A row of β-strands is an awkward thing to grip. Side chains point outward from a fairly flat sheet, and at this site on a DUF4625 domain-containing protein from the Bacteroidota/Chlorobiota group, greasy and aromatic groups lie among acids, amides and lysines. A binder has to cover the oily parts without stranding the polar ones, which give up water when they are buried.

Our binder is a nanobody, with loops CDR1, CDR2 and CDR3. All structures and binding effects here are computed predictions, not measurements.

Target: MKKPLSFIFLFASLVFLAGCSEEERVFEITKTEVFPMLIDSTTQQWEINIPIIVKGYSENRDGEQYVRKVMFKVELITPDGKKADTFEELDTATEEESKPDTKMDVQFYVQPADSGEYTAKISITDEFTKKTITKDQKFKVR

Starting nanobody: QVQLQESGGGLVQAGGSLRLSCAASGSIDYRSTMGWYRQAPGKQREFVAISTSRYPHVAGSVKGRFTISRDNAKNTVYLQMNSLEPEDTAVYYCNVFVDFKKYWGQGTQVTVSA

Predicted complex (target, then binder):
């Protein structure tokens, strides 16, 4: 008495785990503004606040957790095109839930040599995809 | 949303000392800069001190007399005021810039009598 052969036409539903679950995200700066403030007229010390909100960065899975790795870079450019200061900070975090956005409050404390129009050159890099988004914002100090 | 609570103001004789405290609560990051401003009657609010993630800075008019320090674990900034003079009489305000907004405390009165 011979056992029947089972034909197993199975293959792996595993093939489609990625394709249908990914939504296209727009990696963008959703809000930013420059707030220059004179804080010490004796020394001509200025506080420059540049809050930045970003969405659409990658979130990698680590078990049930969501990992982000977003580099925030801002260069202050003088009216004559020289680099006055640079802010650079990595926003790396592991969260229990997906987050729709992330933020960085960028601050500079500078003594500008000249009045005039400065440029904040913003560069945000998603370190998982290596995509970089940019925005320039002009402001004045006096 | 951030809330700031100042304490430590009061009446002191010239030459005396006071220590102001400002505790921050709510959505605040230890990287945020906290500082002190003051306003005397009939004058504009003026800078006193800041504590940044990199270094403290004090106004030239109080350099050598006032010192700012910070306890990041408590989100609290301190202003040590020594050798107080009647011209230091003002309401002292704590501040922080977070999330598109400069937050201010309600202020604490410092009065220096001759």
């Amino acid at each position: 008495m011979k056992k029947p052969l089972s034909f197993i036409f199975l293959f792996a539903s595993l093939v489609f785990l990625a394709g249908c679950s990914e939504e296209e995200r727009v990696f963008e700066i959703t809000k930013t503004e420059v707030f220059p403030m004179l804080i010490d007229s004796t020394t001509q010390q200025w506080e420059i606040n540049i809050p930045i909100i970003v969405k659409g960065y990658s979130e990698n899975r680590d078990g049930e957790q969501y990992v982000r790795k977003v580099m925030f870079k801002v260069e202050l450019i003088t009216p004559d095109g020289k680099k006055a200061d640079t802010f650079e900070e990595l926003d790396t975090a592991t969260e229990e839930e997906s987050k729709p956005d992330t933020k960085m409050d960028v601050q500079f404390y500078v003594q500008p040599a000249d009045s005039g129009e400065y440029t904040a050159k913003i560069s945000i890099t998603d370190e998982f995809t290596k995509k970089t988004i940019t925005k320039d914002q002009k402001f004045k100090v006096r | 949303q951030v809330q700031l609570q100042e304490s430590g103001g009061g009446l002191v004789q010239a030459g005396g000392s006071l220590r102001l405290s400002c505790a921050a609560s709510g959505s605040i990051d230890y990287r945020s800069t906290m500082g002190w401003y003051r306003q005397a009657p009939g004058k504009q609010r003026e800078f006193v001190a800041i504590s940044t993630s990199r270094y403290p800075h004090v106004a030239g008019s109080v350099k050598g007399r006032f010192t700012i320090s910070r306890d990041n674990a408590k989100n609290t900034v301190y202003l040590q005021m020594n050798s107080l003079e009647p011209e230091d009489t003002a309401v002292y305000y704590c501040n922080v810039f977070v999330d598109f907004k400069k937050y201010w405390g309600q202020g604490t009165q410092v009065t220096v009598s001759a």

Numbering runs sequentially along each chain, with no antibody scheme. Each variant is built on the best design so far and compared with it, and its mutations are kept only if predicted affinity is higher.

## Variant 1: Isoleucine at 54

Problem: What does R54I do in CDR2?

Solution: Predicted affinity is lower. The binder's Arg54 only grazes the target's Asp85, while isoleucine grazes Glu89 as the nanobody settles differently, bringing its Trp104 against the target's Met37. Removing a positive charge near these acids probably costs some attraction.

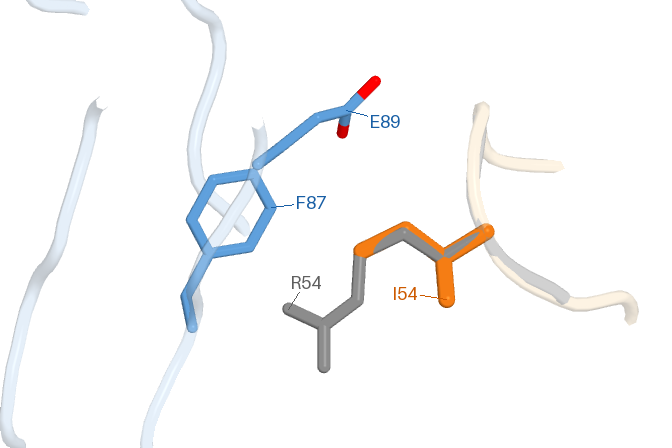
R54I near the target's Phe87 and Glu89, with the old binder laid onto the new pose; the old side chain is gray, the new one orange and target residues blue. The close-ups each come from a single predicted structure, whose polar contacts are dashed; a bond that most other predictions lack is treated as absent in the text.

## Variant 2: Proline at 97

Problem: How does CDR3 respond to F97P?

Solution: Predicted affinity is far lower. The binder's Phe97 rests against the target's Phe35, Asn49 and Pro51, and the proline variant cannot be placed reliably. Proline removes the aromatic ring and restricts the backbone, and either could be responsible.

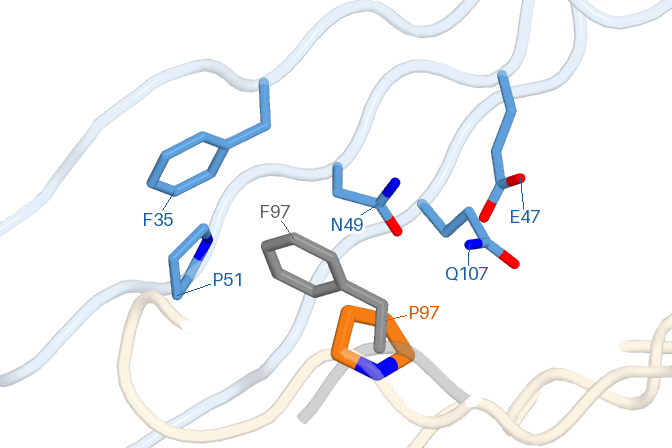
F97P with the target's Phe35, Asn49 and Pro51.

## Variant 3: Methionine and two tryptophans

Problem: What comes of T33M+F97W+D99W, spanning CDR1 and CDR3?

Solution: The trio gives lower predicted affinity. Beforehand, the binder's Thr33 hydrogen-bonds to the target's Gln107, Phe97 covers the Phe35 patch, and Asp99 forms a salt bridge with the target's Lys103. Afterward there is no trustworthy pose. The added bulk may not fit, but no single mutation can be blamed.

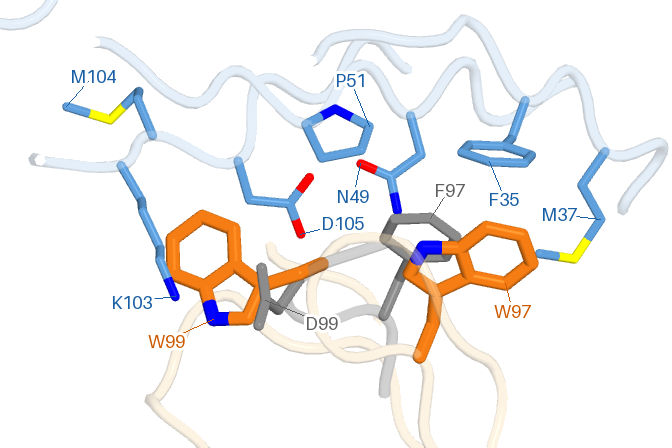
F97W and D99W near the target's Phe35, Pro51 and Lys103.

## Variant 4: A change in each loop

Problem: How does T33L+I50S+D99Y fare?

Solution: Predicted affinity comes out lower. In an altered pose, the binder's Leu33 touches the target's Gln107 without threonine's hydrogen bond, and Tyr99 touches Lys103 without aspartate's salt bridge. At binder position 50, serine only brushes the target's Tyr109, which isoleucine leaned against. Any of these losses could contribute.

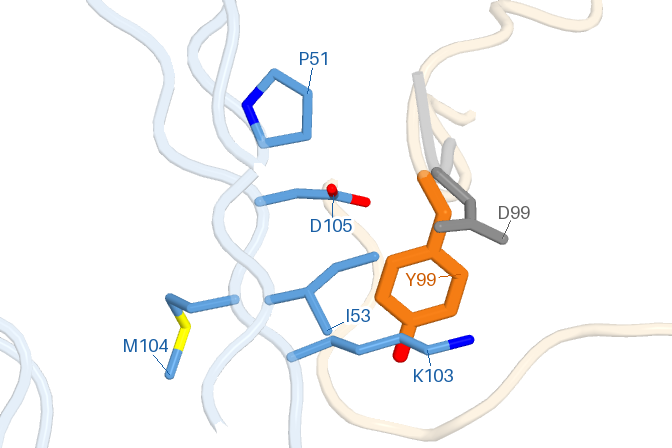
D99Y beside the target's Lys103, Met104 and Asp105.

## Variant 5: Tryptophan at 99

Problem: What does D99W do alone in CDR3?

Solution: It lowers predicted affinity. Tryptophan cannot replace the salt bridge from the binder's Asp99 to the target's Lys103, and the complex has no dependable pose. This position appears to suit a small acid better than a large ring.

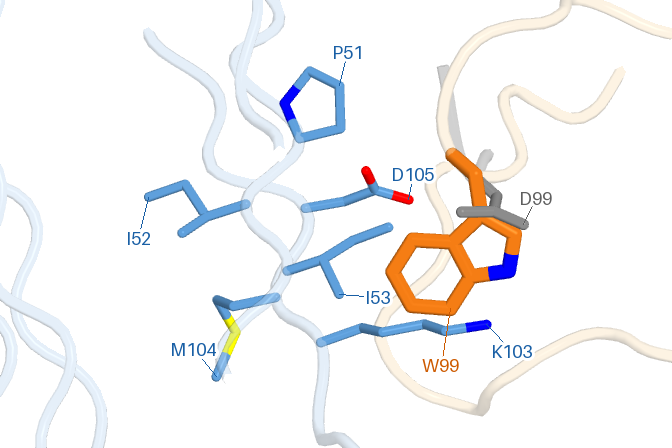
D99W near the target's Ile53, Lys103 and Asp105.

## Variant 6: Valine at 57

Problem: What follows from H57V in CDR2?

Solution: Predicted affinity is higher, making this the best design so far. The binder's His57 only skims the target's Gln45, whereas valine nestles against both Gln45 and Tyr109. A compact hydrophobic group plausibly fits better beside that ring.

Elsewhere, the binder's Arg54 gains a salt bridge and Tyr55 a hydrogen bond to the target's Asp85, and the binder's Gly60 backbone bonds to the target's Asp40. CDR3 gives up some contact, with Phe97 leaving the target's Phe35 and Pro51.

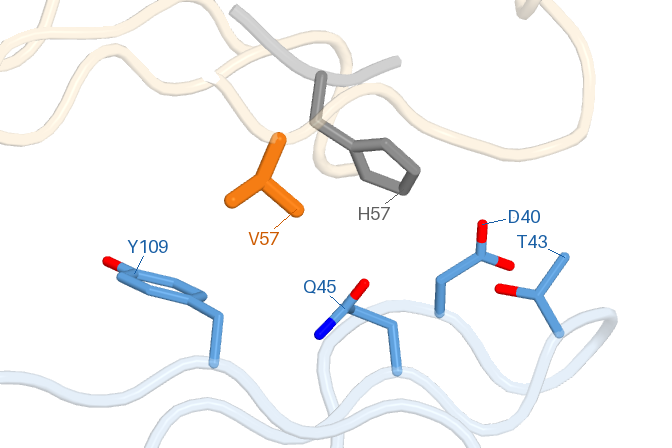
H57V with the target's Gln45 and Tyr109.

## Variant 7: Tyrosine at 59

Problem: What is the effect of A59Y in CDR2?

Solution: The variant has lower predicted affinity. Alanine lightly touches the target's Asp40, and tyrosine makes only glancing contact with Gln45. The nanobody repositions, and although its Phe97 returns to the target's Phe35 and Pro51, its Val57 loses Gln45. The ring may disturb its neighbors while adding little itself.

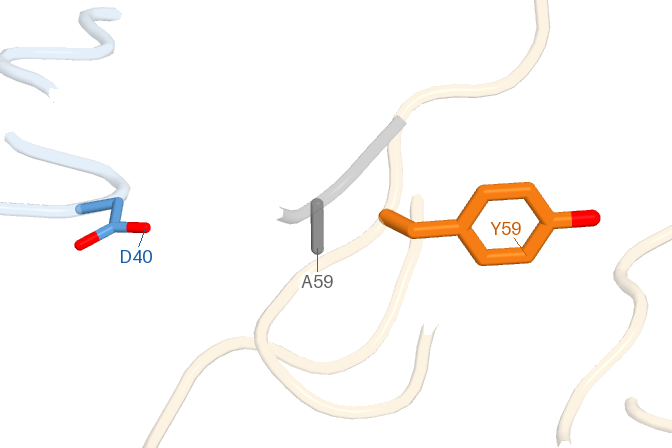
A59Y beside the target's Asp40.

## Variant 8: Glutamine, leucine and lysine

Problem: Where does T52Q+F97L+D99K, across CDR2 and CDR3, take the design?

Solution: Predicted affinity is far lower. Before the change, the binder's Thr52 lies against the target's Tyr109, Phe97 against Asp105 and Gln107, and Asp99 pairs with Lys103. No convincing pose remains. A lysine facing the target's Lys103 could be repelled, though the three effects cannot be separated.

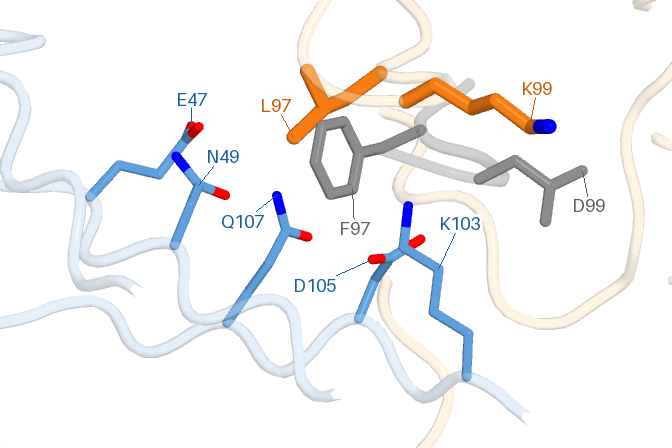
F97L and D99K near the target's Lys103, Asp105 and Gln107.

## Variant 9: Phenylalanine at 55

Problem: What happens when Y55F removes a hydroxyl from CDR2?

Solution: Predicted affinity is about the same. The binder's Tyr55 hydrogen-bonds to the target's Asp85 and the backbone of Tyr109, while phenylalanine keeps no steady contact. Other contacts rearrange, with the binder's Phe97 regaining the target's Phe35 and Pro51. Either the bonds are worth little or the changes offset each other.

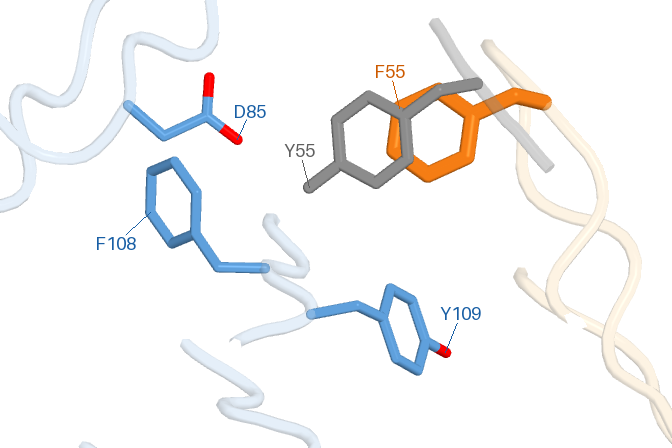
Y55F with the target's Asp85, Phe108 and Tyr109.

## Variant 10: Phenylalanine at 30

Problem: And what of Y30F in CDR1?

Solution: Predicted affinity is essentially unchanged. The binder's Tyr30 hydrogen-bonds to the target's Glu89, and phenylalanine has no lasting contact. Water may satisfy that acid just as well.

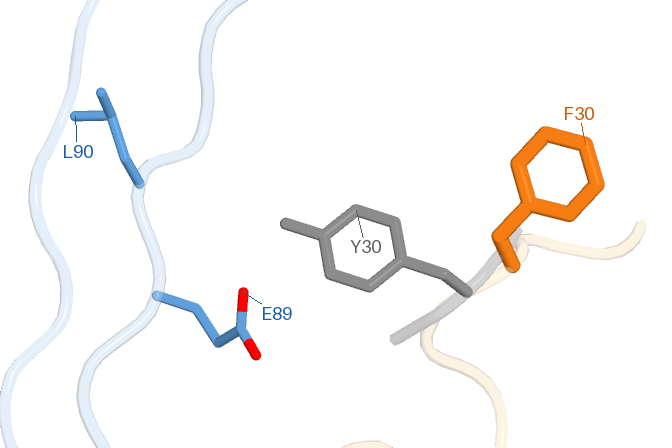
Y30F near the target's Glu89 and Leu90.

## Variant 11: Lysine at 31

Problem: How does R31K, exchanging positive side chains in CDR1, turn out?

Solution: Predicted affinity holds about level. The binder's Arg31 lies along the target's Glu89 and Met104 and forms a salt bridge with Asp91, while lysine keeps only the Glu89 contact. Positive charge near these acids may be sufficient without that particular bridge.

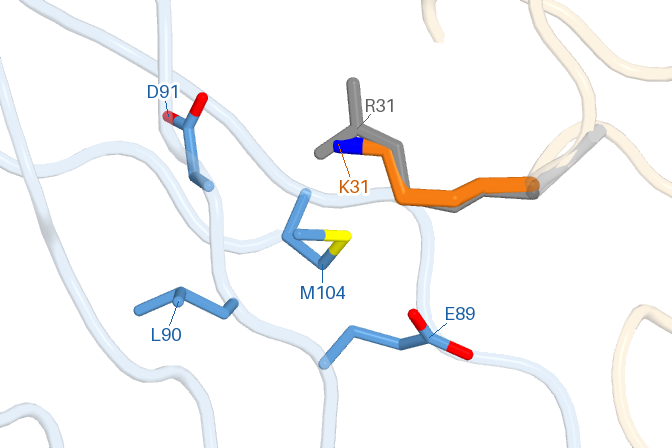
R31K with the target's Glu89, Asp91 and Met104.

## Variant 12: Asparagine at 32

Problem: What does S32N do in CDR1?

Solution: Predicted affinity is higher, and Asn32 joins the best design so far. Neither serine nor asparagine touches the target consistently here, so the contacts do not explain the gain.

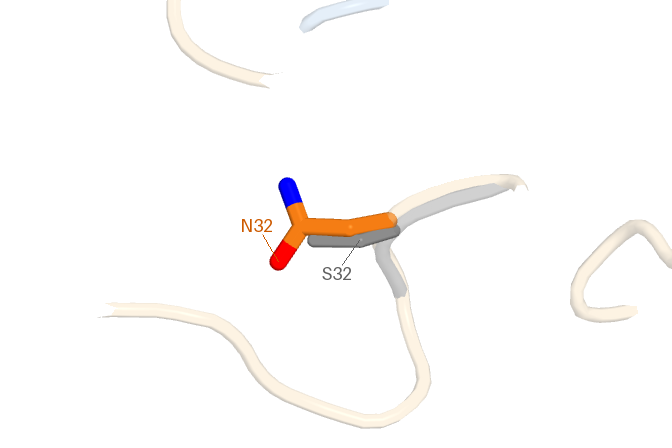
S32N, with no target residue close enough to draw.

## Variant 13: Two serines and an arginine

Problem: What results from D29S+T33S+K102R, in CDR1 and CDR3?

Solution: Together they give higher predicted affinity, and all three carry forward. The binder's Ser33 retains threonine's hydrogen bond to the target's Gln107, adds a backbone bond to it, and reaches Tyr109. Arg102 preserves lysine's salt bridge with the target's Glu47 and also lies against Met37. Binder position 29 makes no steady contact either way.

Nearby, the binder's Asn32 now hydrogen-bonds to the target's Asp105 and Arg31 pairs with Glu89, while the binder's Tyr55 loses its hydrogen bonds. The smaller serine may let CDR1 sit closer, but the credit belongs to the set.

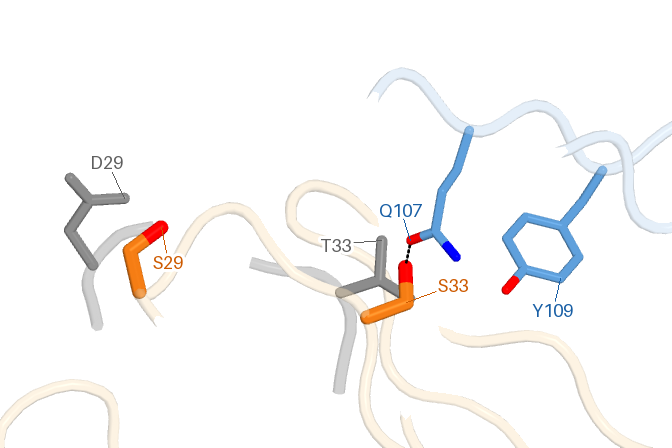
T33S and D29S, shown with the target's Gln107 and Tyr109.

## Variant 14: Leucine at 97

Problem: How does F97L fare by itself in CDR3?

Solution: Predicted affinity is lower. The binder's Phe97 is by now back on the target's Phe35, Asn49 and Pro51, but leucine meets only Gln107. CDR1 also loses hydrogen bonds to the target's Asp105 and Gln107, although CDR2 gains some contacts. The flat ring seems to help seat the nanobody in a way leucine cannot.

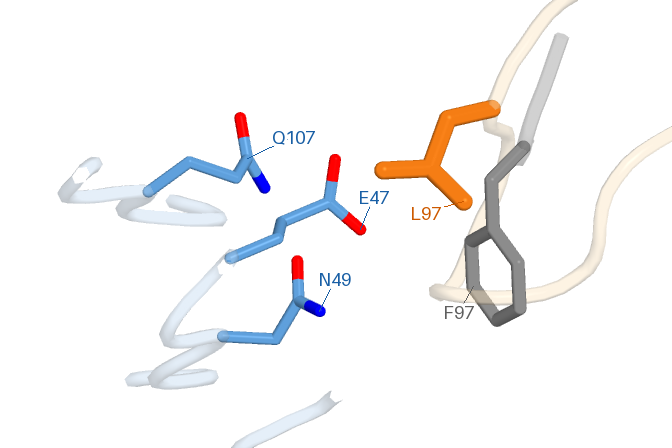
F97L near the target's Glu47, Asn49 and Gln107, with the old binder laid onto the new pose.

## Variant 15: Glutamate at 55

Problem: What does Y55E do in CDR2?

Solution: Predicted affinity is higher, so Glu55 enters the best design so far. The binder's Tyr55 now just brushes the target's Tyr109, and glutamate makes no steady contact. A charged group may suit a water-facing position, but the contacts offer no explanation.

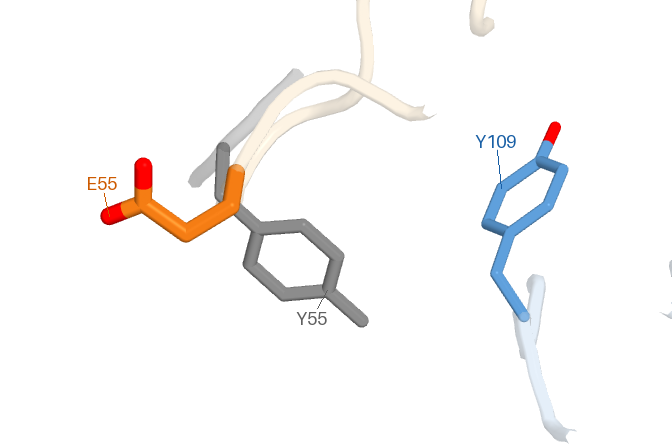
Y55E near the target's Tyr109.

## Variant 16: Glycine at 101

Problem: What is the effect of K101G in CDR3?

Solution: Predicted affinity stays about the same. Neither residue engages the target steadily, which suggests this lysine is dispensable. The neighboring Arg102 slips off the target's Met37 at no evident cost.

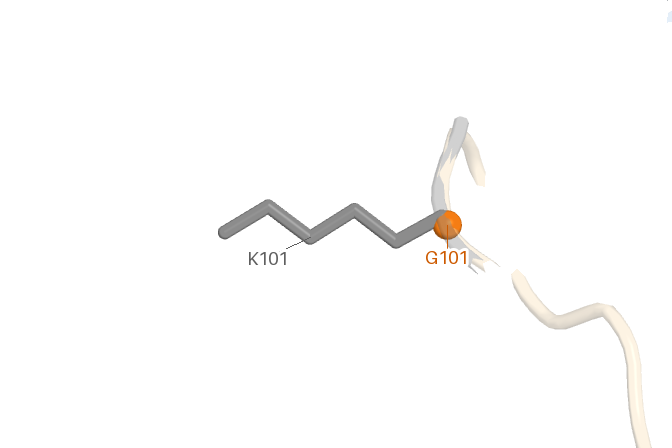
K101G, with no target residue near enough to show.

## Variant 17: Serine at 100

Problem: How does the design respond to F100S in CDR3?

Solution: Predicted affinity is lower. The binder's Phe100 spreads across the target's Lys31, Thr32, Glu33, Phe35, Pro51 and Ile53. Serine reaches only Phe35, and the binder's Phe97 loses the target's Pro51 too. A small polar group probably leaves too much of this patch uncovered.

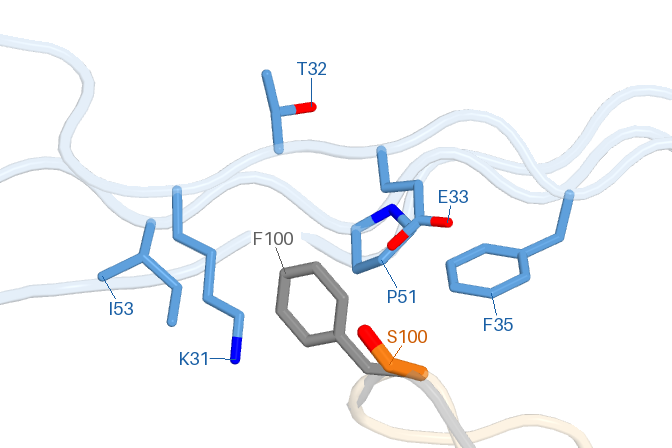
F100S with the target's Phe35, Pro51 and Ile53.

## Variant 18: Leucine at 30

Problem: What comes of Y30L in CDR1?

Solution: Predicted affinity hardly moves. The binder's Tyr30 has only fleeting contact with the target's Glu89, leucine has no steady partner, and the binder's Ser33 loses a hydrogen bond to the target's Tyr109. As with Y30F, the tyrosine looks replaceable.

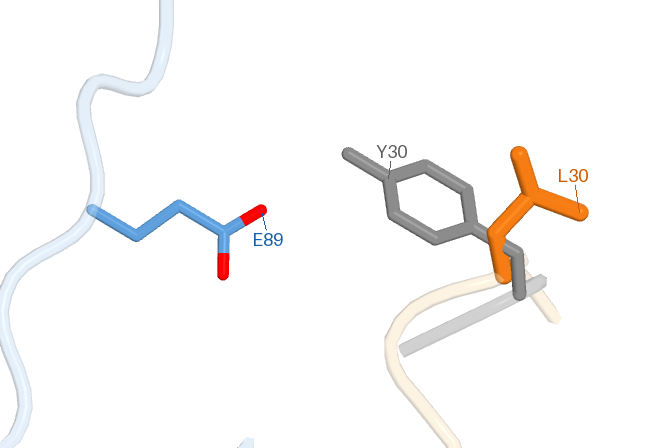
Y30L near the target's Glu89.

## What this target wants

The best design overall is variant 15, carrying D29S+S32N+T33S+Y55E+H57V+K102R. Its predicted affinity is far higher than the starting nanobody's, and its interface is modelled with confidence.

Final nanobody: QVQLQESGGGLVQAGGSLRLSCAASGSISYRNSMGWYRQAPGKQREFVAISTSREPVVAGSVKGRFTISRDNAKNTVYLQMNSLEPEDTAVYYCNVFVDFKRYWGQGTQVTVSA

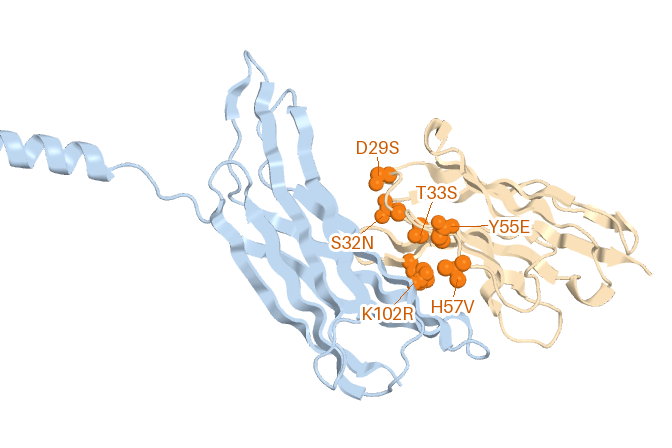
The whole final complex, with the target pale blue, the binder pale orange and side chains that differ from the start as orange spheres.

The predictions favor phenylalanines at binder positions 97 and 100, covering the target's Phe35 and Pro51. Around the target's Tyr109, they favor compact side chains: Val57, alongside Ile50, Thr52 and Ser33.

Matched charges surround this core. The binder's Asp99 pairs with the target's Lys103, Arg54 with Asp85, Arg102 with Glu47, and Arg31 with Glu89, though lysine serves about equally at 31. Small polar residues in CDR1 supply hydrogen bonds, from Asn32 to the target's Asp105 and from Ser33 to Gln107.

Binder positions 30 and 101 look tolerant, and glutamate is favored at 55 for unclear reasons. The predictions argue against proline or leucine at 97, serine at 100, tryptophan at 99, isoleucine at 54 and tyrosine at 59. In short, they favor rings over the hydrophobic patch and complementary polar groups around it.